# Fitting a nanobody to Immunity protein 8

The surface this nanobody covers on Immunity protein 8, from Streptomyces, is a patch of strands and loops with a short stretch of helix at one edge. It is rich in glutamate and aspartate, with valines, an isoleucine and a tyrosine set among the acids.

The target, possibly a single domain of the full protein: MILPLTHERAELVEVVRIGDPAGQLGSRGLSGEVVEVWVEDEAREALGLAAELPDSAKYRCFLPGWGIRAYDIDDPGPDPLFEVAFCFQCNGARIWGRDVPEELRRQDFDAQSPAGRELLRRFRACVAS

The starting nanobody, a VHH of 118 residues: QVQLVESGGGLVQPGGSLRLSCAASGFKFKFYTMNWYRQVPGQGLEWVTSILGARLIHYADSVKGRFTVSRDNPKSTVSLQMNSLKPEDTGVYYCMAYYYPSPPDNHWGQGTQVTVSS

Structure prediction before any mutation:
Amino acid sequence: MILPLTHERAELVEVVRIGDPAGQLGSRGLSGEVVEVWVEDEAREALGLAAELPDSAKYRCFLPGWGIRAYDIDDPGPDPLFEVAFCFQCNGARIWGRDVPEELRRQDFDAQSPAGRELLRRFRACVAS
Amino acid sequence: QVQLVESGGGLVQPGGSLRLSCAASGFKFKFYTMNWYRQVPGQGLEWVTSILGARLIHYADSVKGRFTVSRDNPKSTVSLQMNSLKPEDTGVYYCMAYYYPSPPDNHWGQGTQVTVSS
């Protein structure tokens, strides 16, 4: 999966649980509940896993359960560098952000890849009791 | 009920040291940037230091090399070690919790007095 170049500046990542997956289709940005904040090595590793996701065929759905918002905490504005919604069921992702090129905004990824399984495991760990 | 409670202030001679502590409750402490501000007599609030995670730390030039901030997320506490204190460090020190991502959110403590005098 190709992330915006700005991902190299990210120091804080919000982990978002998407409670209304159908509501994300046609949305202008990621919405849902922030369930975790990753910083430092944990943020970098998660973005690395996302960047390593192999390309895949899309399964004609988009019901994302998880997302991230990536931030440069030295940026004077509170807006994220970019936001990603991941559909692990559908092998689909959407990316929002001011400086995100149009060609990056809709991508497919292999959720069954090692990076896909590990990223999903980390998402699920954020809400495990 | 959100609370930030500062402690450890007092009277100290120039060149002395103090350790401030801030106990937090009622919010997801580890999500927040923790800050120290001070109110110097006759001046506005002055930012002193910020900490996010273990290593994302910034200091005001006036305290760099003398003050050390740290946090303990399991205990929901942030501490400020103040060394080589000067009379100009006198003021009320406030702990402040700030949520950087939009929508921003912040919480303030009530402050603790630090007096550096002969």

Residues are numbered sequentially along each chain, not by an antibody scheme. All structures here are models, and every effect on binding is a prediction drawn from them. Each step alters the best design so far, called the template, and is compared with it.

## 1. Y99R

The binder's Tyr99, in CDR3, hydrogen-bonds to the target's Glu14. With arginine in its place, computed binding goes down and the template stays. The variant has no reliable modelled pose, so it is unclear what goes wrong, although a positive charge would seem to suit a glutamate.

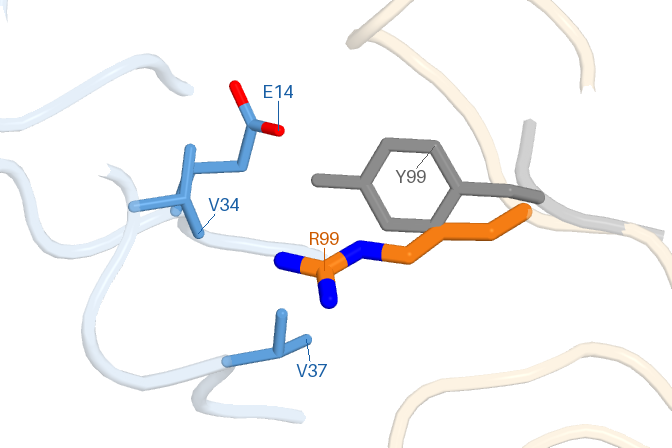
Y99R laid onto the template's pose near target Glu14, Val34 and Val37, with the old side chain gray, the new one orange and target residues blue. These views use one predicted model apiece and draw its polar contacts as dashes; the description keeps to bonds found in a majority of the models.

## 2. G53E

Gly53 in CDR2 only grazes the target's Val39 and Glu40. Changing it to glutamate brings a large predicted loss, and no trustworthy pose emerges. There may be no room for a side chain here, or the loop may need a backbone shape that glycine adopts most easily.

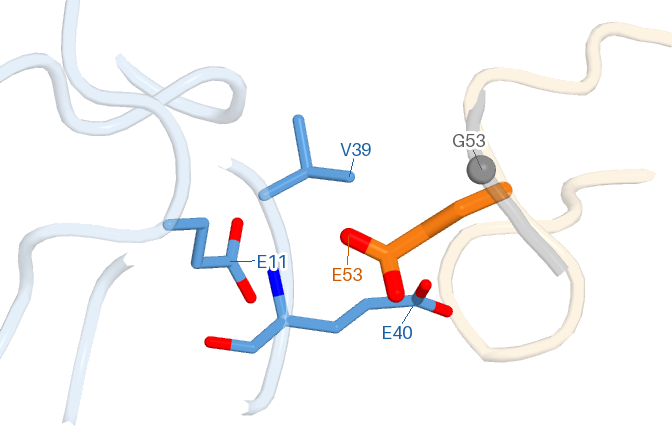
G53E overlaid on the template's pose, with target Glu11, Val39 and Glu40.

## 3. Y100F

Tyr100 in CDR3 rests against the target's Tyr71 and Ile73 and hydrogen-bonds to the backbone of Asp72, Asp75 and Gly77. Phenylalanine removes its hydroxyl. The modelled interaction gets stronger, and this variant becomes the template.

Phe100 gives up the hydrogen bonds and packs against Tyr71, Asp72 and Ile73. Perhaps those bonds did not repay the cost of stripping water from the hydroxyl.

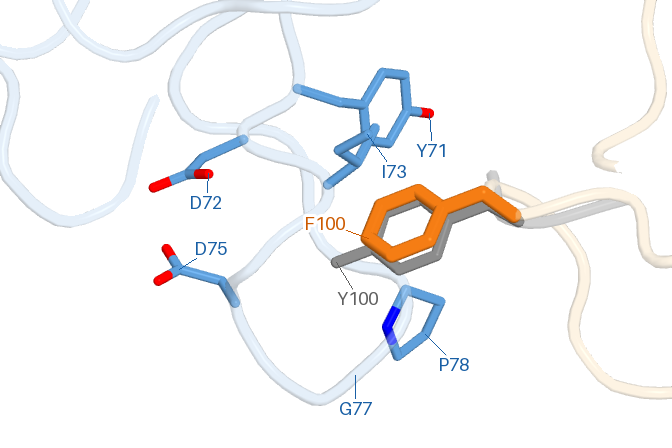
Y100F beside target Tyr71, Asp72, Ile73, Asp75, Gly77 and Pro78.

## 4. K30M

Lys30 in CDR1 forms a salt bridge with the target's Glu36. Methionine is similar in length but uncharged. The variant ranks far worse and cannot be placed on the target with confidence. Losing the charge pair is the likeliest explanation, so lysine stays.

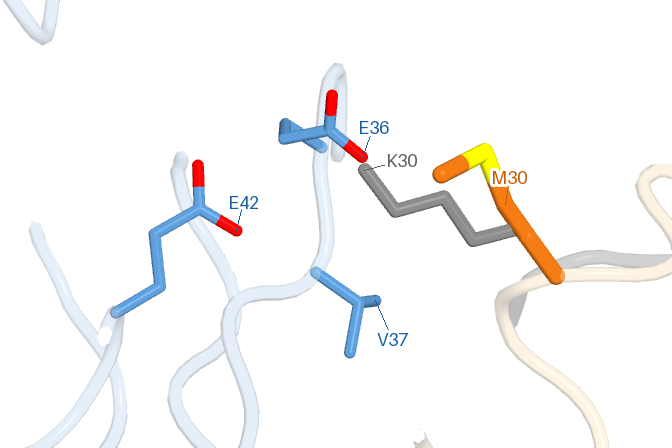
K30M set onto the template's pose, with target Glu36, Val37 and Glu42.

## 5. G53L

Leucine now replaces the binder's Gly53, which lightly brushes the target's Val39 and Glu40. Computed binding drops sharply, again without a dependable pose. Since an acidic and a hydrophobic side chain both fare badly, space or backbone geometry probably matters more here than charge.

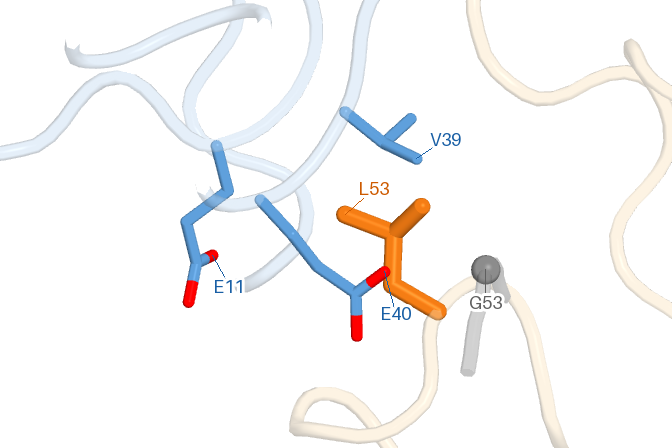
G53L superimposed on the template's pose near target Glu11, Val39 and Glu40.

## 6. F100W

The binder's Phe100, lying against the target's Tyr71, Asp72 and Ile73, is enlarged to tryptophan. This is predicted to be very harmful, and the binding geometry becomes uncertain. The broad double ring may simply not fit against this target loop.

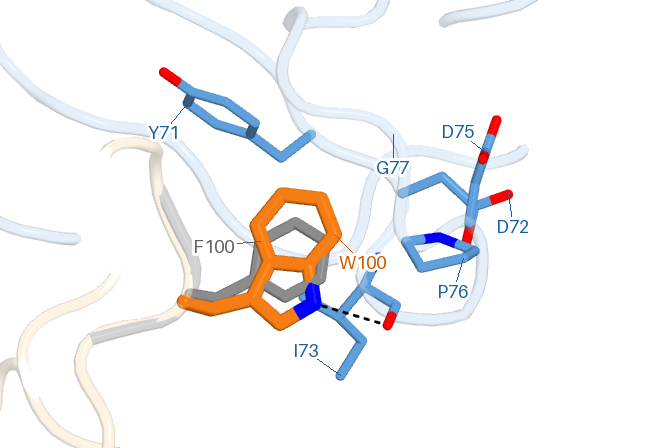
F100W with target Tyr71, Asp72, Ile73, Asp75, Pro76 and Gly77.

## 7. F100I

Isoleucine takes the place of the same phenylalanine ring, which packs against the target's Tyr71, Asp72 and Ile73. The result is a large predicted loss with no convincing pose, so Phe100 remains. Hydrophobicity alone seems insufficient: isoleucine is shorter and branches close to the backbone, which may keep it from reaching the same surface.

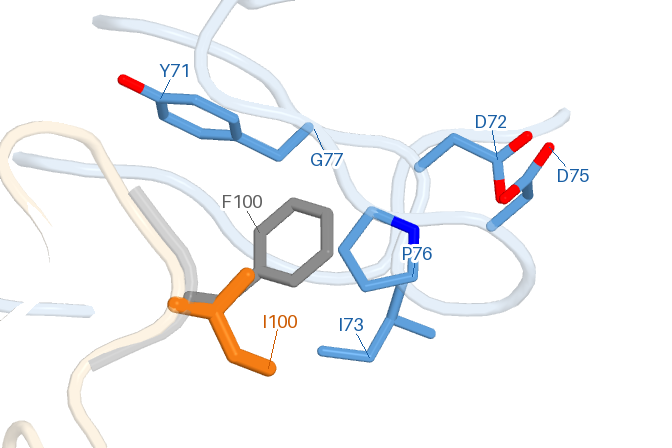
F100I with target Tyr71, Asp72, Ile73, Asp75, Pro76 and Gly77.

## 8. F31W

Phe31 in CDR1 sits against the target's Glu36 and Val37. With tryptophan here, computed binding goes up by a wide margin, and the change is carried forward.

Trp31 lies along the target strand, covering Val34, Val35, Glu36 and Val37, and it hydrogen-bonds to Glu36. The indole probably suits this spot because it offers both a wide face for the valines and an NH donor for the glutamate.

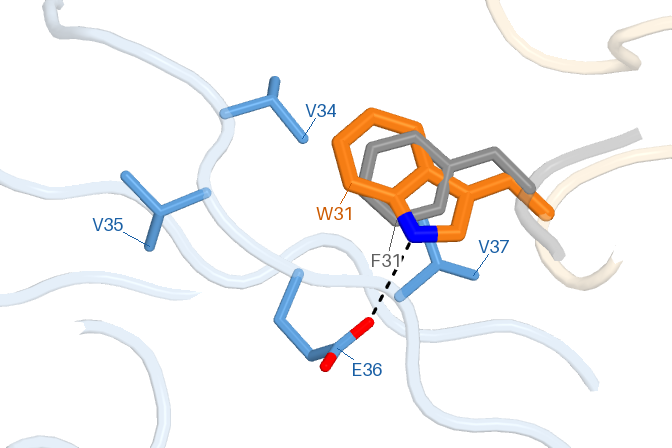
F31W along target Val34, Val35, Glu36 and Val37.

## 9. Y99R

Arginine is tried at binder position 99 again, now alongside Trp31 and Phe100. In this template, Tyr99 hydrogen-bonds to the target's Glu14 and packs against Val37. The modelled interaction gets much weaker, and tyrosine is kept.

Arg99 does form a salt bridge with Glu14, but the Val37 contact disappears, and the binder's Phe100 and Pro103 both lose touch with the target's Pro78. The tyrosine ring may help seat all of CDR3, a job that a charge pair does not replace.

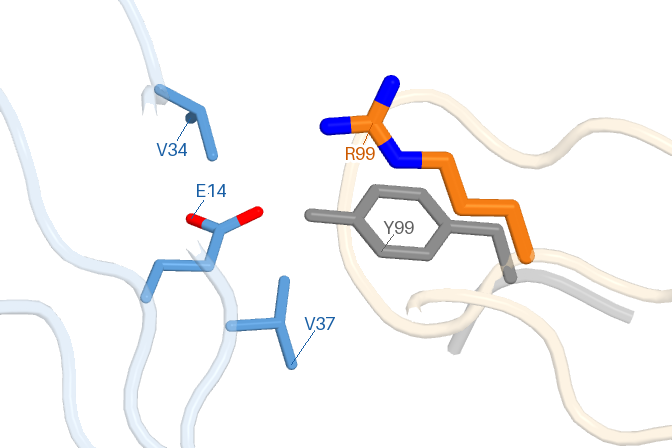
Y99R near target Glu14, Val34 and Val37.

## 10. L56W and P104D

Leu56 in CDR2, which packs against the target's Glu11, Glu40 and Ile73, becomes tryptophan. At the same time Pro104 in CDR3, which has no persistent target contact, becomes aspartate. Together they give a predicted gain, and both enter the template.

Trp56 keeps the Ile73 contact, hydrogen-bonds to Asp74, and bonds to Glu40 through its own backbone. Asp104 makes no lasting contact either. The new bonds are a tempting explanation, but this step cannot separate the two changes.

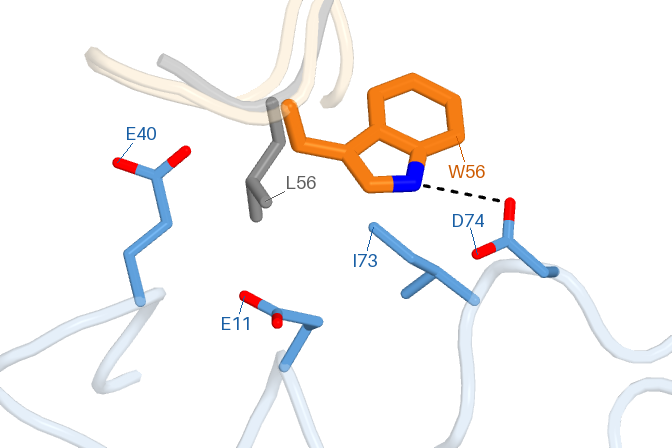
L56W with target Glu11, Glu40, Ile73 and Asp74.

## 11. W31Q

The binder's Trp31 covers the target from Val34 to Val37 and hydrogen-bonds to Glu36. Its replacement is glutamine, which can also donate hydrogen bonds. The design ranks far worse and is set aside. Gln31 touches only Val37 and makes no bond to Glu36, suggesting that a small, flexible polar group cannot stand in for the ring.

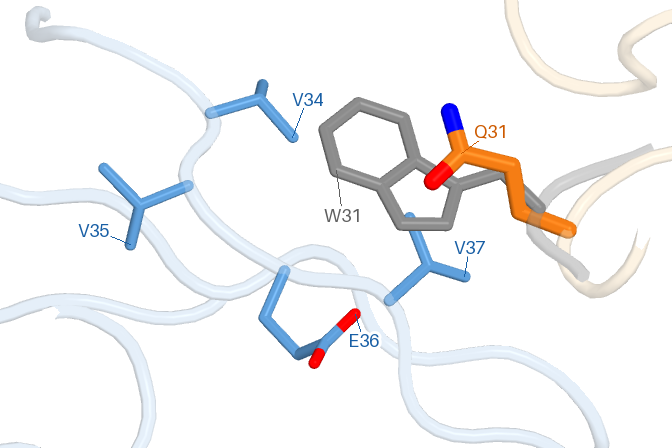
W31Q beside target Val34, Val35, Glu36 and Val37.

## 12. F100R

The binder's Phe100, now packed against the target's Tyr71, Asp72, Ile73 and Pro78, is changed to arginine. This is predicted to be harmless but no real improvement, so the template keeps phenylalanine.

Arg100 still packs against Tyr71 and Ile73, and it hydrogen-bonds to the backbone of Asp72, Asp75, Gly77 and Asp79. In CDR2, Leu52 and Trp56 pick up contact with the target's Glu11, while Trp56 trades its Asp74 hydrogen bond for packing. Arginine's long stem and flat tip may reach where isoleucine cannot without tryptophan's bulk, its polar bonds roughly offsetting the lost ring.

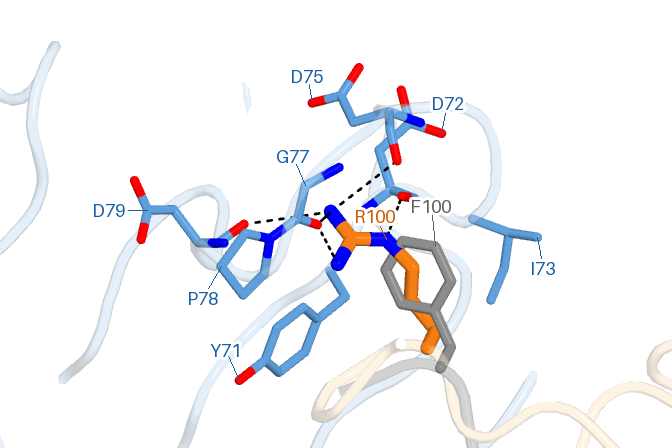
F100R among target Tyr71, Asp72, Ile73, Asp75, Gly77, Pro78 and Asp79.

## 13. W56L

The binder's Trp56 touches the target's Ile73 and hydrogen-bonds to Glu40 and Asp74. It reverts to leucine while Asp104 stays. Computed binding is about the same, and the template retains tryptophan.

Leu56 packs against Glu11, Glu40 and Ile73 as before, so the tryptophan's hydrogen bonds look dispensable. That hints at a role for Asp104 in the step 10 gain, though its lack of contacts leaves any such effect unexplained.

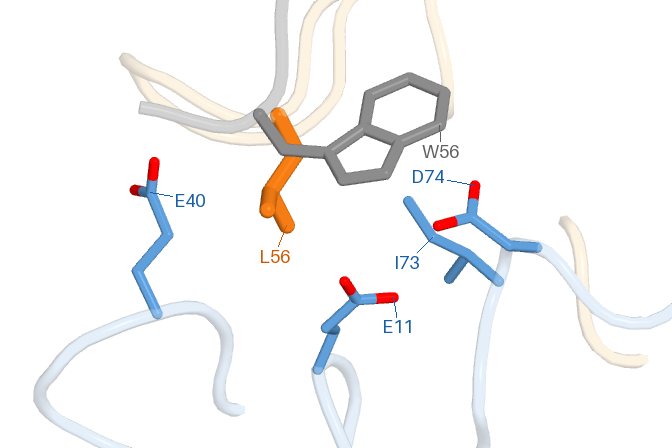
W56L with target Glu11, Glu40, Ile73 and Asp74.

## 14. R55P

Arg55 in CDR2 forms a salt bridge with the target's Asp41 and a backbone hydrogen bond to Glu40, while sitting near the like-charged Arg44. Swapping it for proline makes the modelled interaction far weaker, and arginine stays.

Pro55 scarcely meets Glu40, and a new contact between the binder's Trp56 and the target's Glu11 does not compensate. Proline has neither a charge nor a backbone NH, and it restricts the loop, so any of these could contribute.

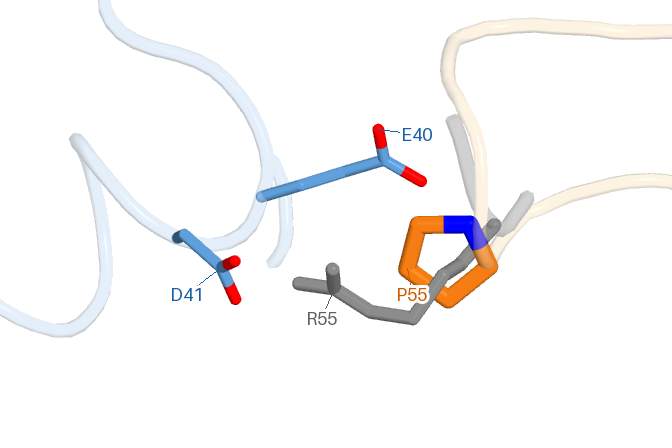
R55P beside target Glu40 and Asp41.

## 15. W31M and Y99R

The binder's Trp31, which spans the target's Val34 to Val37 and bonds to Glu36, becomes methionine. Tyr99, which bonds to Glu14 and packs against it and Val37, becomes arginine. The pair produces a large predicted loss, and neither change is kept.

Met31 covers the same stretch without the hydrogen bond, and Arg99 only skims Val34. The binder's Lys28 gains a bond to the backbone of the target's Val35, and Arg55 is no longer close to Arg44. However, Phe100 loses the target's Asp72 and Pro101 loses Leu12. Y99R was already predicted to be harmful alone, so methionine's share is unknown.

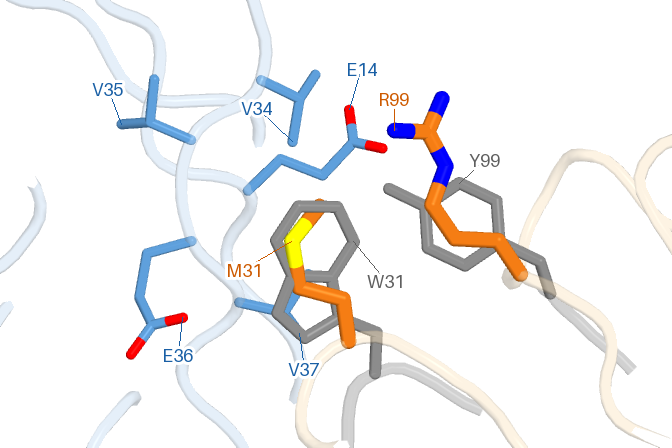
W31M and Y99R with target Glu14, Val34, Val35, Glu36 and Val37.

## 16. W31H

Histidine, a smaller ring that also carries an NH, replaces the binder's Trp31, with its Glu36 hydrogen bond and packing from Val34 to Val37. Computed binding falls steeply, leaving the template unchanged.

His31 preserves the hydrogen bond and touches Glu36 and Val37, but no longer reaches Val34 or Val35. The binder's Arg55 also loses its closeness to the target's Arg44. The hydrogen bond alone appears insufficient without broad coverage of the strand.

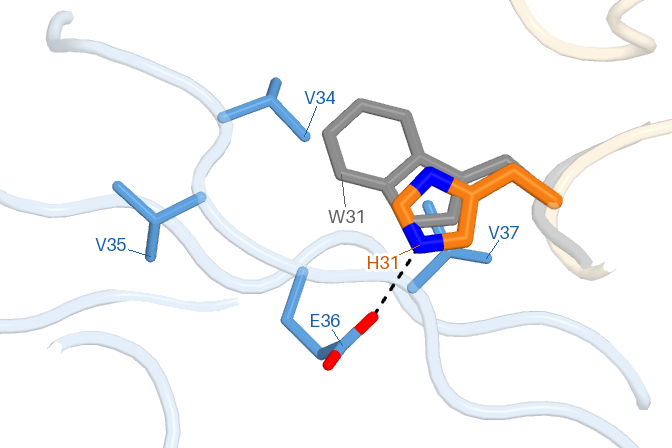
W31H along target Val34, Val35, Glu36 and Val37.

## The resulting design

The best design overall is the template from step 10, carrying F31W, L56W, Y100F and P104D. It ranks far better than the start, and its interface is modelled with confidence.

Its sequence: QVQLVESGGGLVQPGGSLRLSCAASGFKFKWYTMNWYRQVPGQGLEWVTSILGARWIHYADSVKGRFTVSRDNPKSTVSLQMNSLKPEDTGVYYCMAYYFPSPDDNHWGQGTQVTVSS

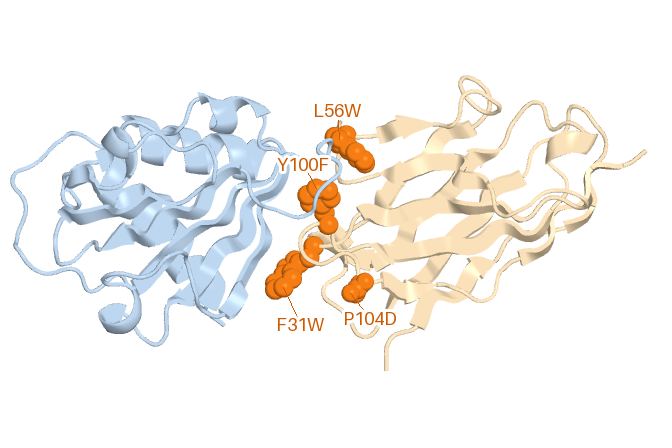
The whole final complex, with the target pale blue, the binder pale orange and the side chains that differ from the start as orange spheres.

## What this target wants

In CDR1, the predictions favor tryptophan at binder position 31, spread over the target's Val34 to Val37 and bonded to Glu36. Next to it they favor the positive charge of Lys30, which pairs with Glu36 and Glu42 in the final model.

In CDR2, they favor glycine at 53 and arginine over proline at 55, facing the target's Glu40 and Asp41. Leucine and tryptophan serve about equally at 56, against Ile73. Leu52 and Ala54 also contact the target but were not varied.

In CDR3, they favor tyrosine at 99, between the target's Glu14 and Val37, and phenylalanine or arginine at 100, against Tyr71 and Ile73. The untested Pro101 and Pro103 add packing, while Asp104 may help indirectly.

The predictions argue against glutamine or histidine at 31, methionine at 30, a sizeable side chain at 53, proline at 55, arginine at 99, and tryptophan or isoleucine at 100. Acidic as this surface is, neither added arginine improves computed binding. The models favor keeping the existing salt bridges and fitting well-shaped rings onto the hydrophobic patches between the charges.